The target is a DUF115 domain-containing protein from Bacteroides.

Target sequence: MKNYIKQTIFLLLYICNLLSKGGFCGRYSYKKRYSGSMVILANGPSLKEVLPEIGVKKEFDNVEFTVMNFFAFDSAFLRIRPRFYCLADPMYIRADSRYEEVKKLFLFLQEKVDWDMNLYIPKGFGKKNFLRYSSLTNPYIHIVTVNATIYEGFECWRHWLYKKNLAMPLISTVAQLGIYVAINSGFQNVSLYGVEHNMICSLFVNSENQLCNRMEHFYDHSVVLKPIIKADTNEQFKITDYLTEMGALFRGHDLLANYAKLLDVRVTNCTTVSMIDSYDRI

Starting minibinder sequence: DESFVRLLRRLHGYSDLQYMRDEGDEVSSSEFGSSYAPTYEELASRYSPGVLRFFRFLHRILRALD

Here is the predicted structure of the unmutated complex.
């Protein structure tokens, strides 16, 4: 009874939020349906070993590619010519410490992309605001907004909303956005590369009670101690908050995996070493 | 209330821990969880006062059920 009441309240929150954000404002721009296989190239360390095999191994023949963030700076970008590009961080619509890198990225995309490419951004960015900030006018780049309204309540309602592009699970990585887009775009097979998600393996708390990420130099055994900072407040993470949010991150993969199974979409994590346990492995 | 602000942030797809910028091979503690989360003021401006009061009412019920 109490759990059913909580789930009903979550549904009411979702409905009111959706209507406040313009109702069914995602009159959905996924009109072009795809089939076959999608390869998602996230930017984890193992990606460097995968890129040379693209164009060589048959498993990369006749597939579409999703890339993200600063992937375009790699020389493989112009060789692969990915149809899907995902951006989700607010640094792409407002200035922050990485302003110069973002500006360089937009200039490169503007000048070099000469194939039809979909650029996926959260709806909350605002398409006009994004175009103004990025100065993108390249006719090959098609801006697609994704309805990032979160719903994680009742399973049948949840999956119906995901299928209609009205909601998604909480996503904490751009790779999760890419997976959602791939499933809703019609692909039957989705292969993930570069999704180690292994930052939890290097955590420690120093003598000043600061949660840190341990960085080791393999050639001299030195350790670089770096406190983990919350992006929005510059406050240090406590271990309890970090583990709570990391749990929510991995739960997002579980929800995406369950959604994919409902639609008979096979998602395979091809990353050699990965902390993600939600998808099939090779 | 921090709990209410967290609820609003999650409705917009934000959490305190995000890797939206870079999942590359470079390790940088300053970029871990690096996505900007909107402030309460930014979130509240997207709703009418009546809708915000309703959200607070529902939030209070949720907390009472815990």
């Amino acid at each position: 009874m109490k759990n059913y009441i909580k789930q009903t309240i979550f549904l009411l929150l979702y409905i009111c939020n959706l209507l406040s954000k313009g109702g069914f404002c995602g009159r959905y721009s996924y009109k072009k349906r795809y089939s076959g296989s999608m390869v998602i190239l996230a930017n984890g360390p193992s990606l460097k070993e995968v890129l040379p095999e693209i164009g060589v191994k048959k498993e990369f023949d006749n597939v579409e590619f999703t890339v993200m963030n600063f992937f375009a700076f790699d020389s493989a970008f112009l060789r692969i010519r990915p149809r899907f590009y995902c951006l989700a961080d607010p640094m792409y619509i407002r200035a922050d410490s990485r302003y110069e890198e973002v500006k360089k990225l937009f200039l490169f995309l503007q000048e070099k992309v000469d194939w039809d490419m979909n650029l996926y951004i959260p709806k909350g960015f605002g398409k006009k605001n994004f175009l103004r900030y990025s100065s993108l006018t390249n006719p090959y780049i098609h801006i697609v907004t994704v309805n990032a309204t979160i719903y994680e309540g009742f399973e049948c309602w949840r999956h119906w909303l995901y299928k209609k592009n009205l909601a998604m699970p909480l996503i904490s990585t751009v790779a999760q956005l890419g997976i959602y887009v791939a499933i809703n775009s019609g692909f039957q097979n989705v292969s993930l590369y570069g999704v180690e998600h292994n930052m939890i393996c290097s955590l420690f708390v120093n003598s000043e009670n600061q949660l840190c990420n341990r960085m080791e130099h393999f050639y001299d055994h030195s350790v670089v101690l770096k406190p983990i900072i919350k992006a929005d407040t510059n406050e240090q993470f406590k271990i309890t908050d970090y583990l709570t949010e990391m749990g929510a991150l991995f739960r997002g993969h579980d929800l995406l995996a369950n959604y994919a199974k409902l639609l008979d979409v096979r998602v395979t994590n091809c990353t050699t070493v990965s902390m993600i346990d939600s998808y099939d492995r090779i | 209330d921090e709990s209410f602000v967290r609820l609003l942030r999650r409705l917009h797809g934000y959490s305190d821990l995000q890797y939206m910028r870079d999942e590359g091979d470079e390790v940088s503690s300053s970029e871990f969880g690096s996505s900007y989360a909107p402030t309460y003021e930014e979130l509240a401006s997207r709703y009418s006062p009546g809708v915000l009061r309703f959200f607070r009412f529902l939030h209070r019920i949720l907390r009472a059920l815990d």

Every verdict on binding here comes from predicted structures, so structures and outcomes alike are computed, not measured.

## Positions 19 and 37

Is changing the binder's Tyr19 to Arg and Ala37 to Val a gain or a loss, in your view? A predicted gain, and this design becomes the template for further edits.

Both positions lie in loops. Tyr19 contacts the target's Ser172, Met199 and Tyr242. In a shifted pose, Arg19 instead forms a salt bridge with target Asp232 and a backbone hydrogen bond with Ala231, despite lying against the positive Lys230. Val37 loses alanine's contact with Asp232. The new charge pair plausibly helps, but neither edit can be credited alone.

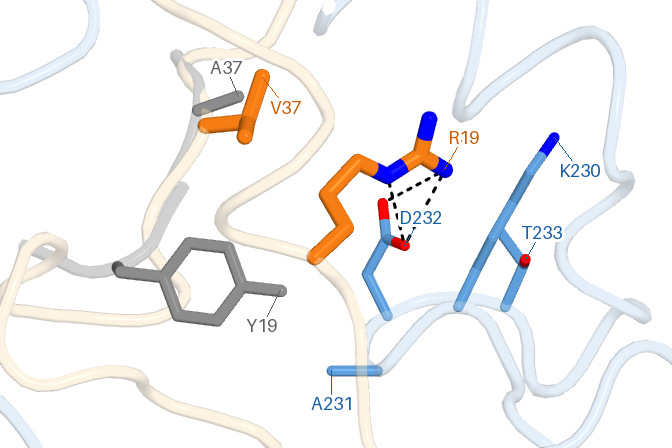
Tyr19 to Arg and Ala37 to Val near target Lys230 and Asp232, with the old binder overlaid on the new pose, old side chains gray, new ones orange and target residues blue. Here and below, any dashes link polar atoms that lie close in one sampled model; a bond that most other predictions lack is treated as absent in the text.

## Position 31

What does Glu31 to Ser do to binding? Nothing notable in the prediction, so the template stays.

This loop glutamate hydrogen-bonds to the target's His197, whereas serine finds no lasting partner. The pose shifts, and binder Arg10 trades its salt bridge with target Glu245 for one with Glu152. Gains and losses may cancel.

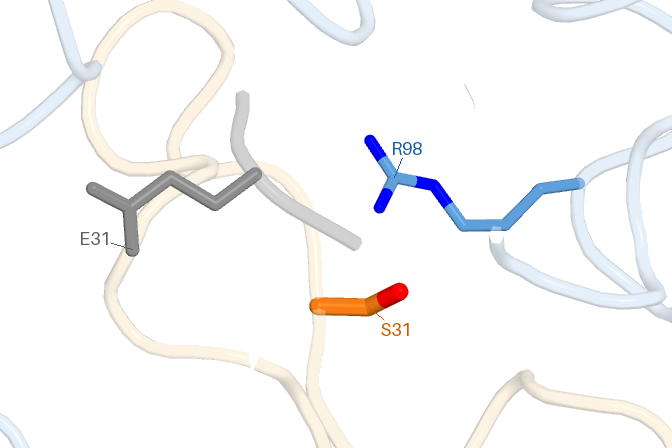
Glu31 to Ser near target Arg98, with the old binder overlaid on the new pose.

## Position 34

Is Ser34 to Tyr favourable or unfavourable? Neither; it looks neutral in the model and is not kept.

The loop's backbone hydrogen bond to target Asp89 survives. Tyrosine gives up serine's side-chain bond to that residue but extends the packing from target Met91 to Asp96 and Arg98, apparently an even trade.

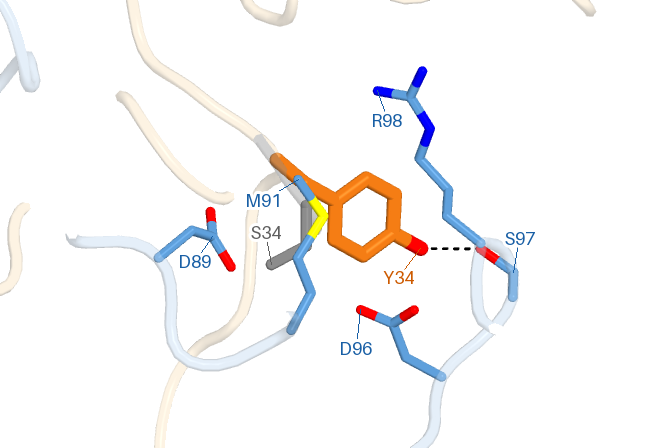
Ser34 to Tyr beside target Asp89, Met91, Asp96 and Arg98.

## Position 30

Can you tell whether Ser30 to Lys improves or worsens binding? Neither, by prediction, and the template stands.

The loop serine hydrogen-bonds to the backbone of target Asn43, while lysine settles on nothing. That bond seems dispensable.

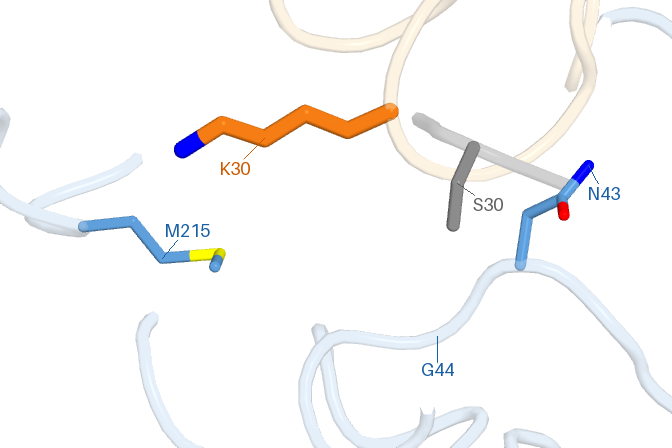
Ser30 to Lys near target Asn43, Gly44 and Met215.

## Positions 11 and 47

Would you call Leu11 to Ile together with Tyr47 to Ile a gain or a loss? A large predicted loss, and both edits are dropped.

In the first helix, Ile11 keeps leucine's backbone hydrogen bond to target Asn17 and adds one to Lys21. The loop residue Tyr47 hydrogen-bonds to Asn17 and rests against it and target Ser20; isoleucine, shorter and without a hydroxyl, does none of this. Losing tyrosine is the likelier cause, although a beta-branched residue can also strain a helix, and the edits are not tested apart.

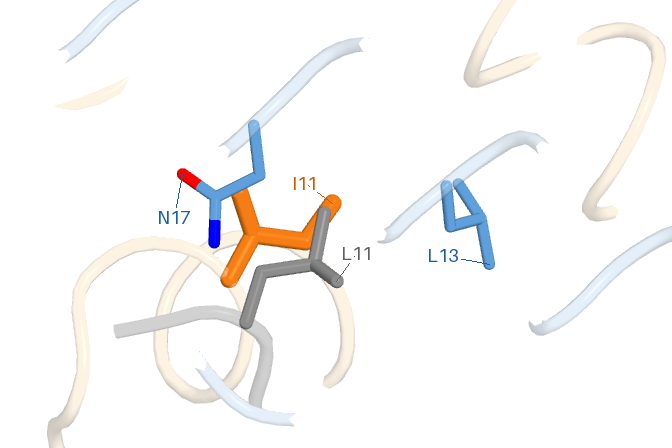
Leu11 to Ile beside target Leu13 and Asn17.

## Position 13

What happens to binding with Gly13 to Leu? It is predicted to weaken, so glycine stays.

This loop glycine only grazes the target's Ile150, Leu170 and Ile171, and leucine gains no stable contact. The pose moves, and binder Arg10, Ser15 and Asp16 lose interactions with target Glu245. Perhaps the loop needs glycine's small size or backbone freedom.

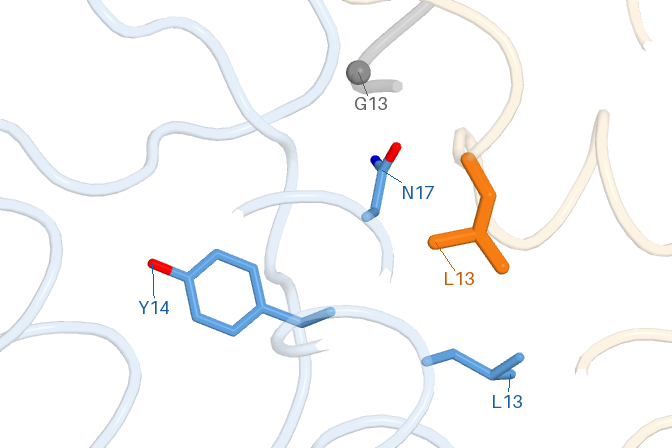
Gly13 to Leu near target Leu13, Tyr14 and Asn17, with the old binder overlaid on the new pose.

## Position 22

Is Asp22 to Tyr favourable or unfavourable for binding? Favourable, as computed, and this design becomes the template.

From the binder's strand, aspartate touches only target Lys226. Tyrosine keeps that contact, lies against target Ile228 and Asn213, and hydrogen-bonds to the latter. A broad ring with a polar tip seems to suit this mixed surface, even though binder Glu31 lets go of target His197.

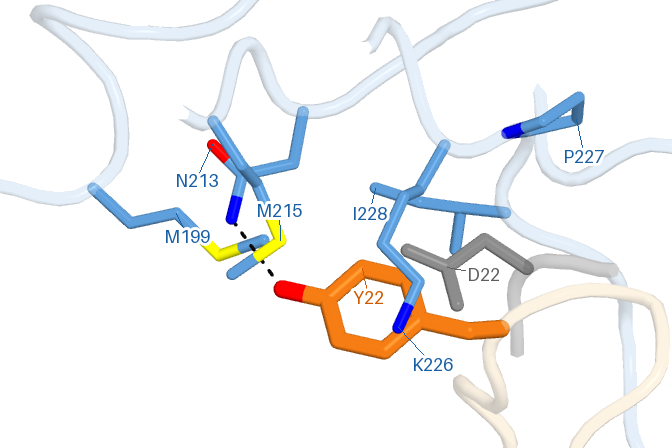
Asp22 to Tyr among target Met199, Asn213, Lys226 and Ile228.

## Position 32

Does Phe32 to Ile improve or worsen binding? Neither; the prediction is about level, and the edit is left behind.

The loop phenylalanine leans on target Met199, and isoleucine loses that contact. Evidently not every hydrophobic contact carries much weight.

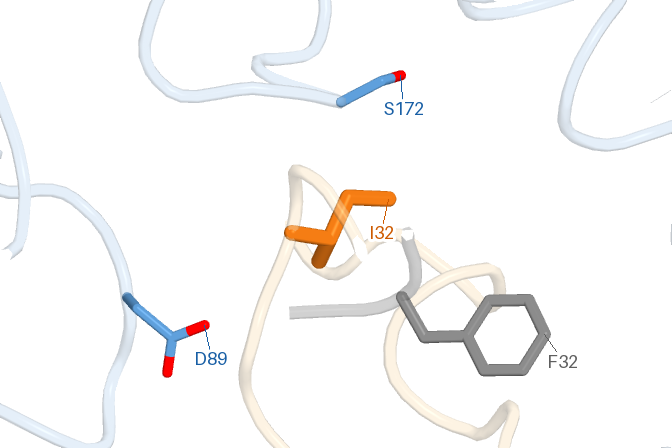
Phe32 to Ile near target Asp89 and Ser172, with the old binder overlaid on the new pose.

## Position 27

Is Val27 to His a gain or a loss, do you think? The model suggests a wash, so valine remains.

Valine skims the target's Ser97 and Arg98 from a loop. Histidine sits against both and hydrogen-bonds to Ser97. A new polar bond may do little more than replace bonds to water.

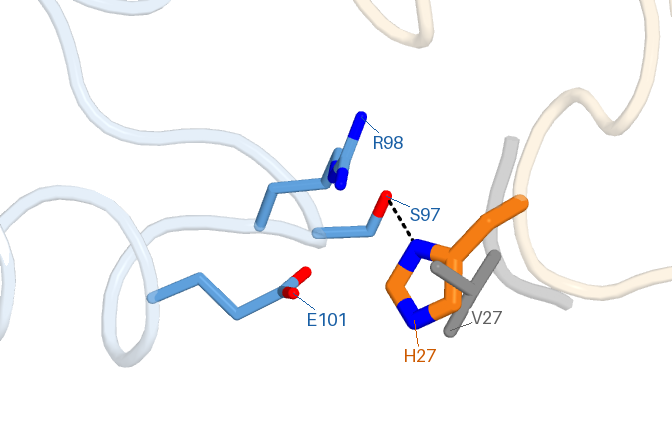
Val27 to His beside target Ser97, Arg98 and Glu101.

## Position 18

What does Gln18 to Asn do? Predicted binding holds steady, and the template is unchanged.

The loop glutamine just brushes target Asp89 and Pro90, and the shorter amide brushes only Asp89. There is probably little to lose.

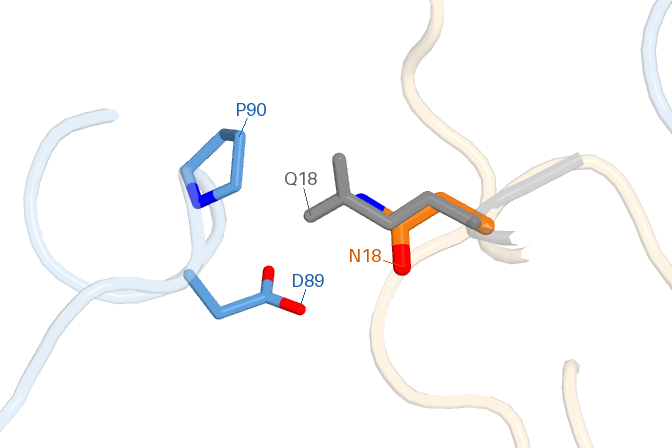
Gln18 to Asn near target Asp89 and Pro90.

## Position 66

Would you judge Asp66 to Leu favourable or unfavourable? Neither; it is computed to be neutral and is not adopted.

The binder's last residue loses its salt bridge with target Lys6, and leucine offers no replacement. Chain ends are often mobile, which may make this bridge cheap to lose.

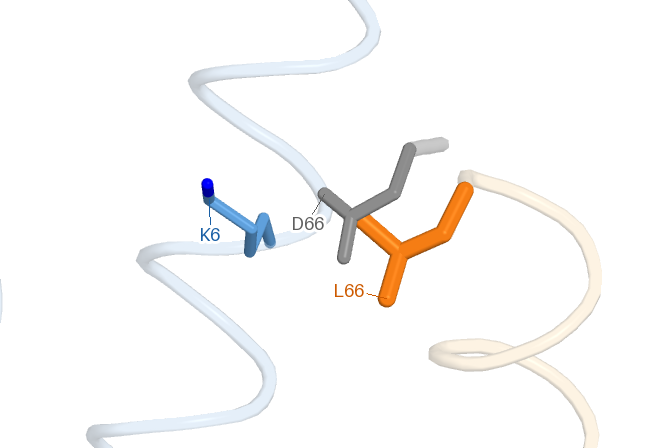
Asp66 to Leu beside target Lys6.

## Position 33

Can you say whether Gly33 to Thr improves or worsens binding? It is expected to do neither, so the template stays.

Both residues make only glancing contact with target Asp89 and Arg98. This loop position appears to have room for a side chain without rewarding this one.

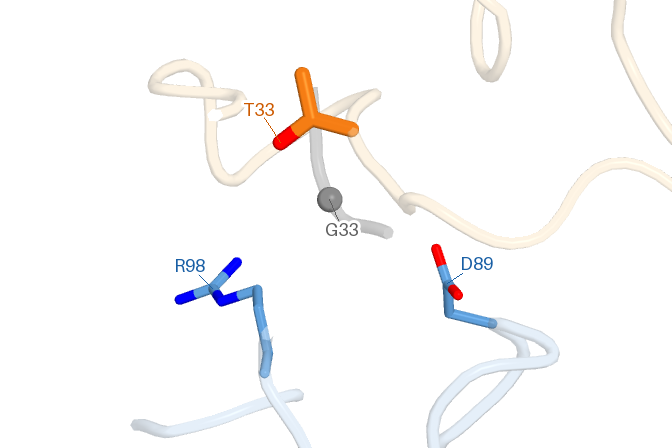
Gly33 to Thr near target Asp89 and Arg98.

## Position 10

Is Arg10 to Pro a gain or a loss? A predicted loss, so arginine is retained.

In the template, Arg10 rests on target Leu170, near the like-charged Arg251. Proline contacts target Ile150 instead, the pose shifts, and binder Arg6 loses its salt bridge with target Glu245. Proline lacks the backbone amide hydrogen that helices use, so it may distort the first helix.

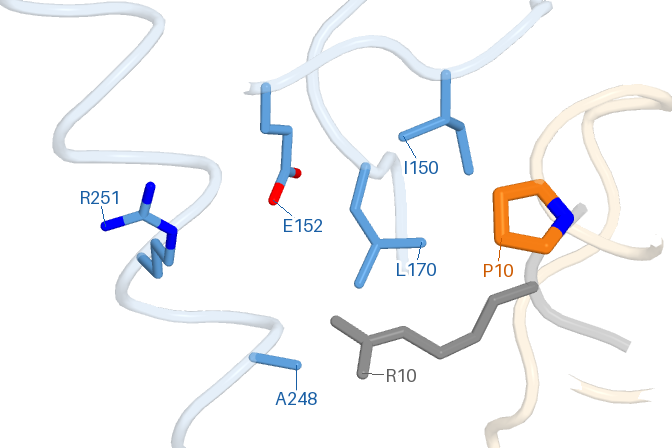
Arg10 to Pro among target Ile150, Glu152, Leu170 and Arg251.

## Position 14

What does Tyr14 to Arg do to binding? It strengthens predicted binding, and this design becomes the template.

Either side chain lies against target Pro90, so the contacts at this loop position do not explain the result. Elsewhere, binder Arg10 gains a salt bridge with target Glu152, which might contribute, although some packing is also lost.

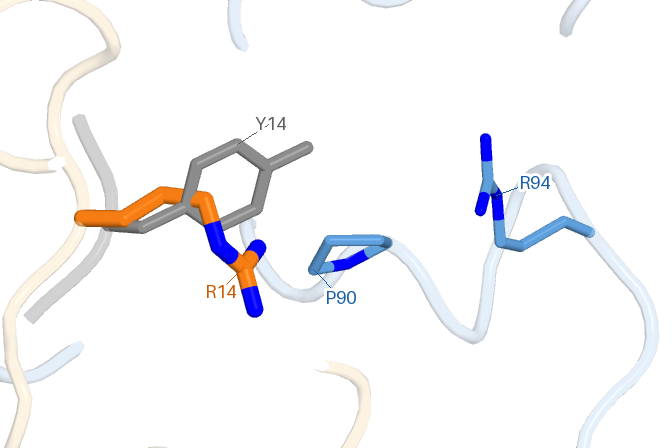
Tyr14 to Arg beside target Pro90 and Arg94.

## Positions 2 and 22

Are Glu2 to Ser and Tyr22 to Asn, made together, favourable or unfavourable? Unfavourable in the model, and neither is kept.

Position 2, in the first helix, has no stable partner on either side of this comparison. Asn22 preserves the hydrogen bond to target Asn213 and the contact with Lys226, but loses the ring's packing against target Met199, Asn213 and Ile228. The paired edits leave some doubt, yet aspartate also trails tyrosine here, which points to the ring.

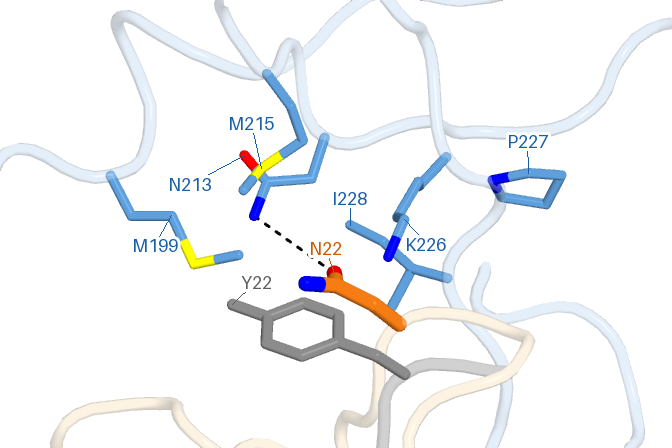
Tyr22 to Asn among target Met199, Asn213, Lys226 and Ile228.

## Position 17

Does Leu17 to Tyr improve or worsen binding? It greatly worsens predicted binding, so leucine stays.

This loop leucine nestles among the target's Tyr242, Glu245, Met246 and Leu249. Tyrosine keeps only Glu245, and binder Arg6 and Ser15 lose their bonds to that residue. The larger, more polar side chain probably fits this mostly hydrophobic site poorly.

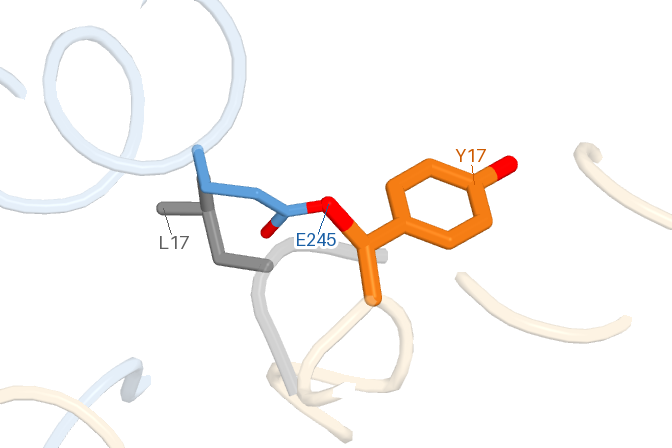
Leu17 to Tyr beside target Glu245, with the old binder overlaid on the new pose.

## What the target wants

The best design carries Tyr14 to Arg, Tyr19 to Arg, Asp22 to Tyr and Ala37 to Val. Its interface is confidently modelled, and it is predicted to bind far better than the starting design.

Final sequence: DESFVRLLRRLHGRSDLQRMRYEGDEVSSSEFGSSYVPTYEELASRYSPGVLRFFRFLHRILRALD

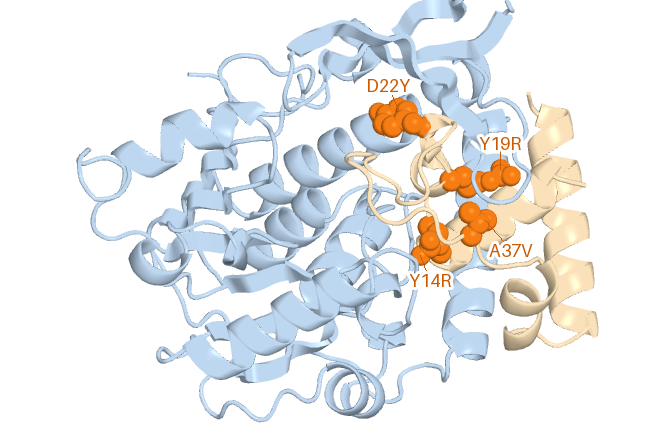
The whole final complex, with the target pale blue, the binder pale orange and side chains that differ from the start as orange spheres.

The predictions favour a compact hydrophobic leucine at binder position 17 and a tyrosine at 22 that both packs and hydrogen-bonds. They also favour arginine at 14, for unclear reasons. On the evidence of paired edits, they prefer arginine at 19, facing target Asp232, and tyrosine at 47, facing target Asn17.

Around these positions, the binder's strand pairs with the backbone of target Pro227 and Ile229. Binder Phe54, Phe55, Leu58 and Leu62 cover the target helix bearing Ile9, Leu13 and Cys16, although no edit tests them.

The predictions disfavour tyrosine at binder position 17, small polar residues at 22, leucine in place of Gly13 and proline at 10. The edits tried at 18, 27, 30 to 34 and 66 make little difference, even when they add or remove a hydrogen bond or salt bridge.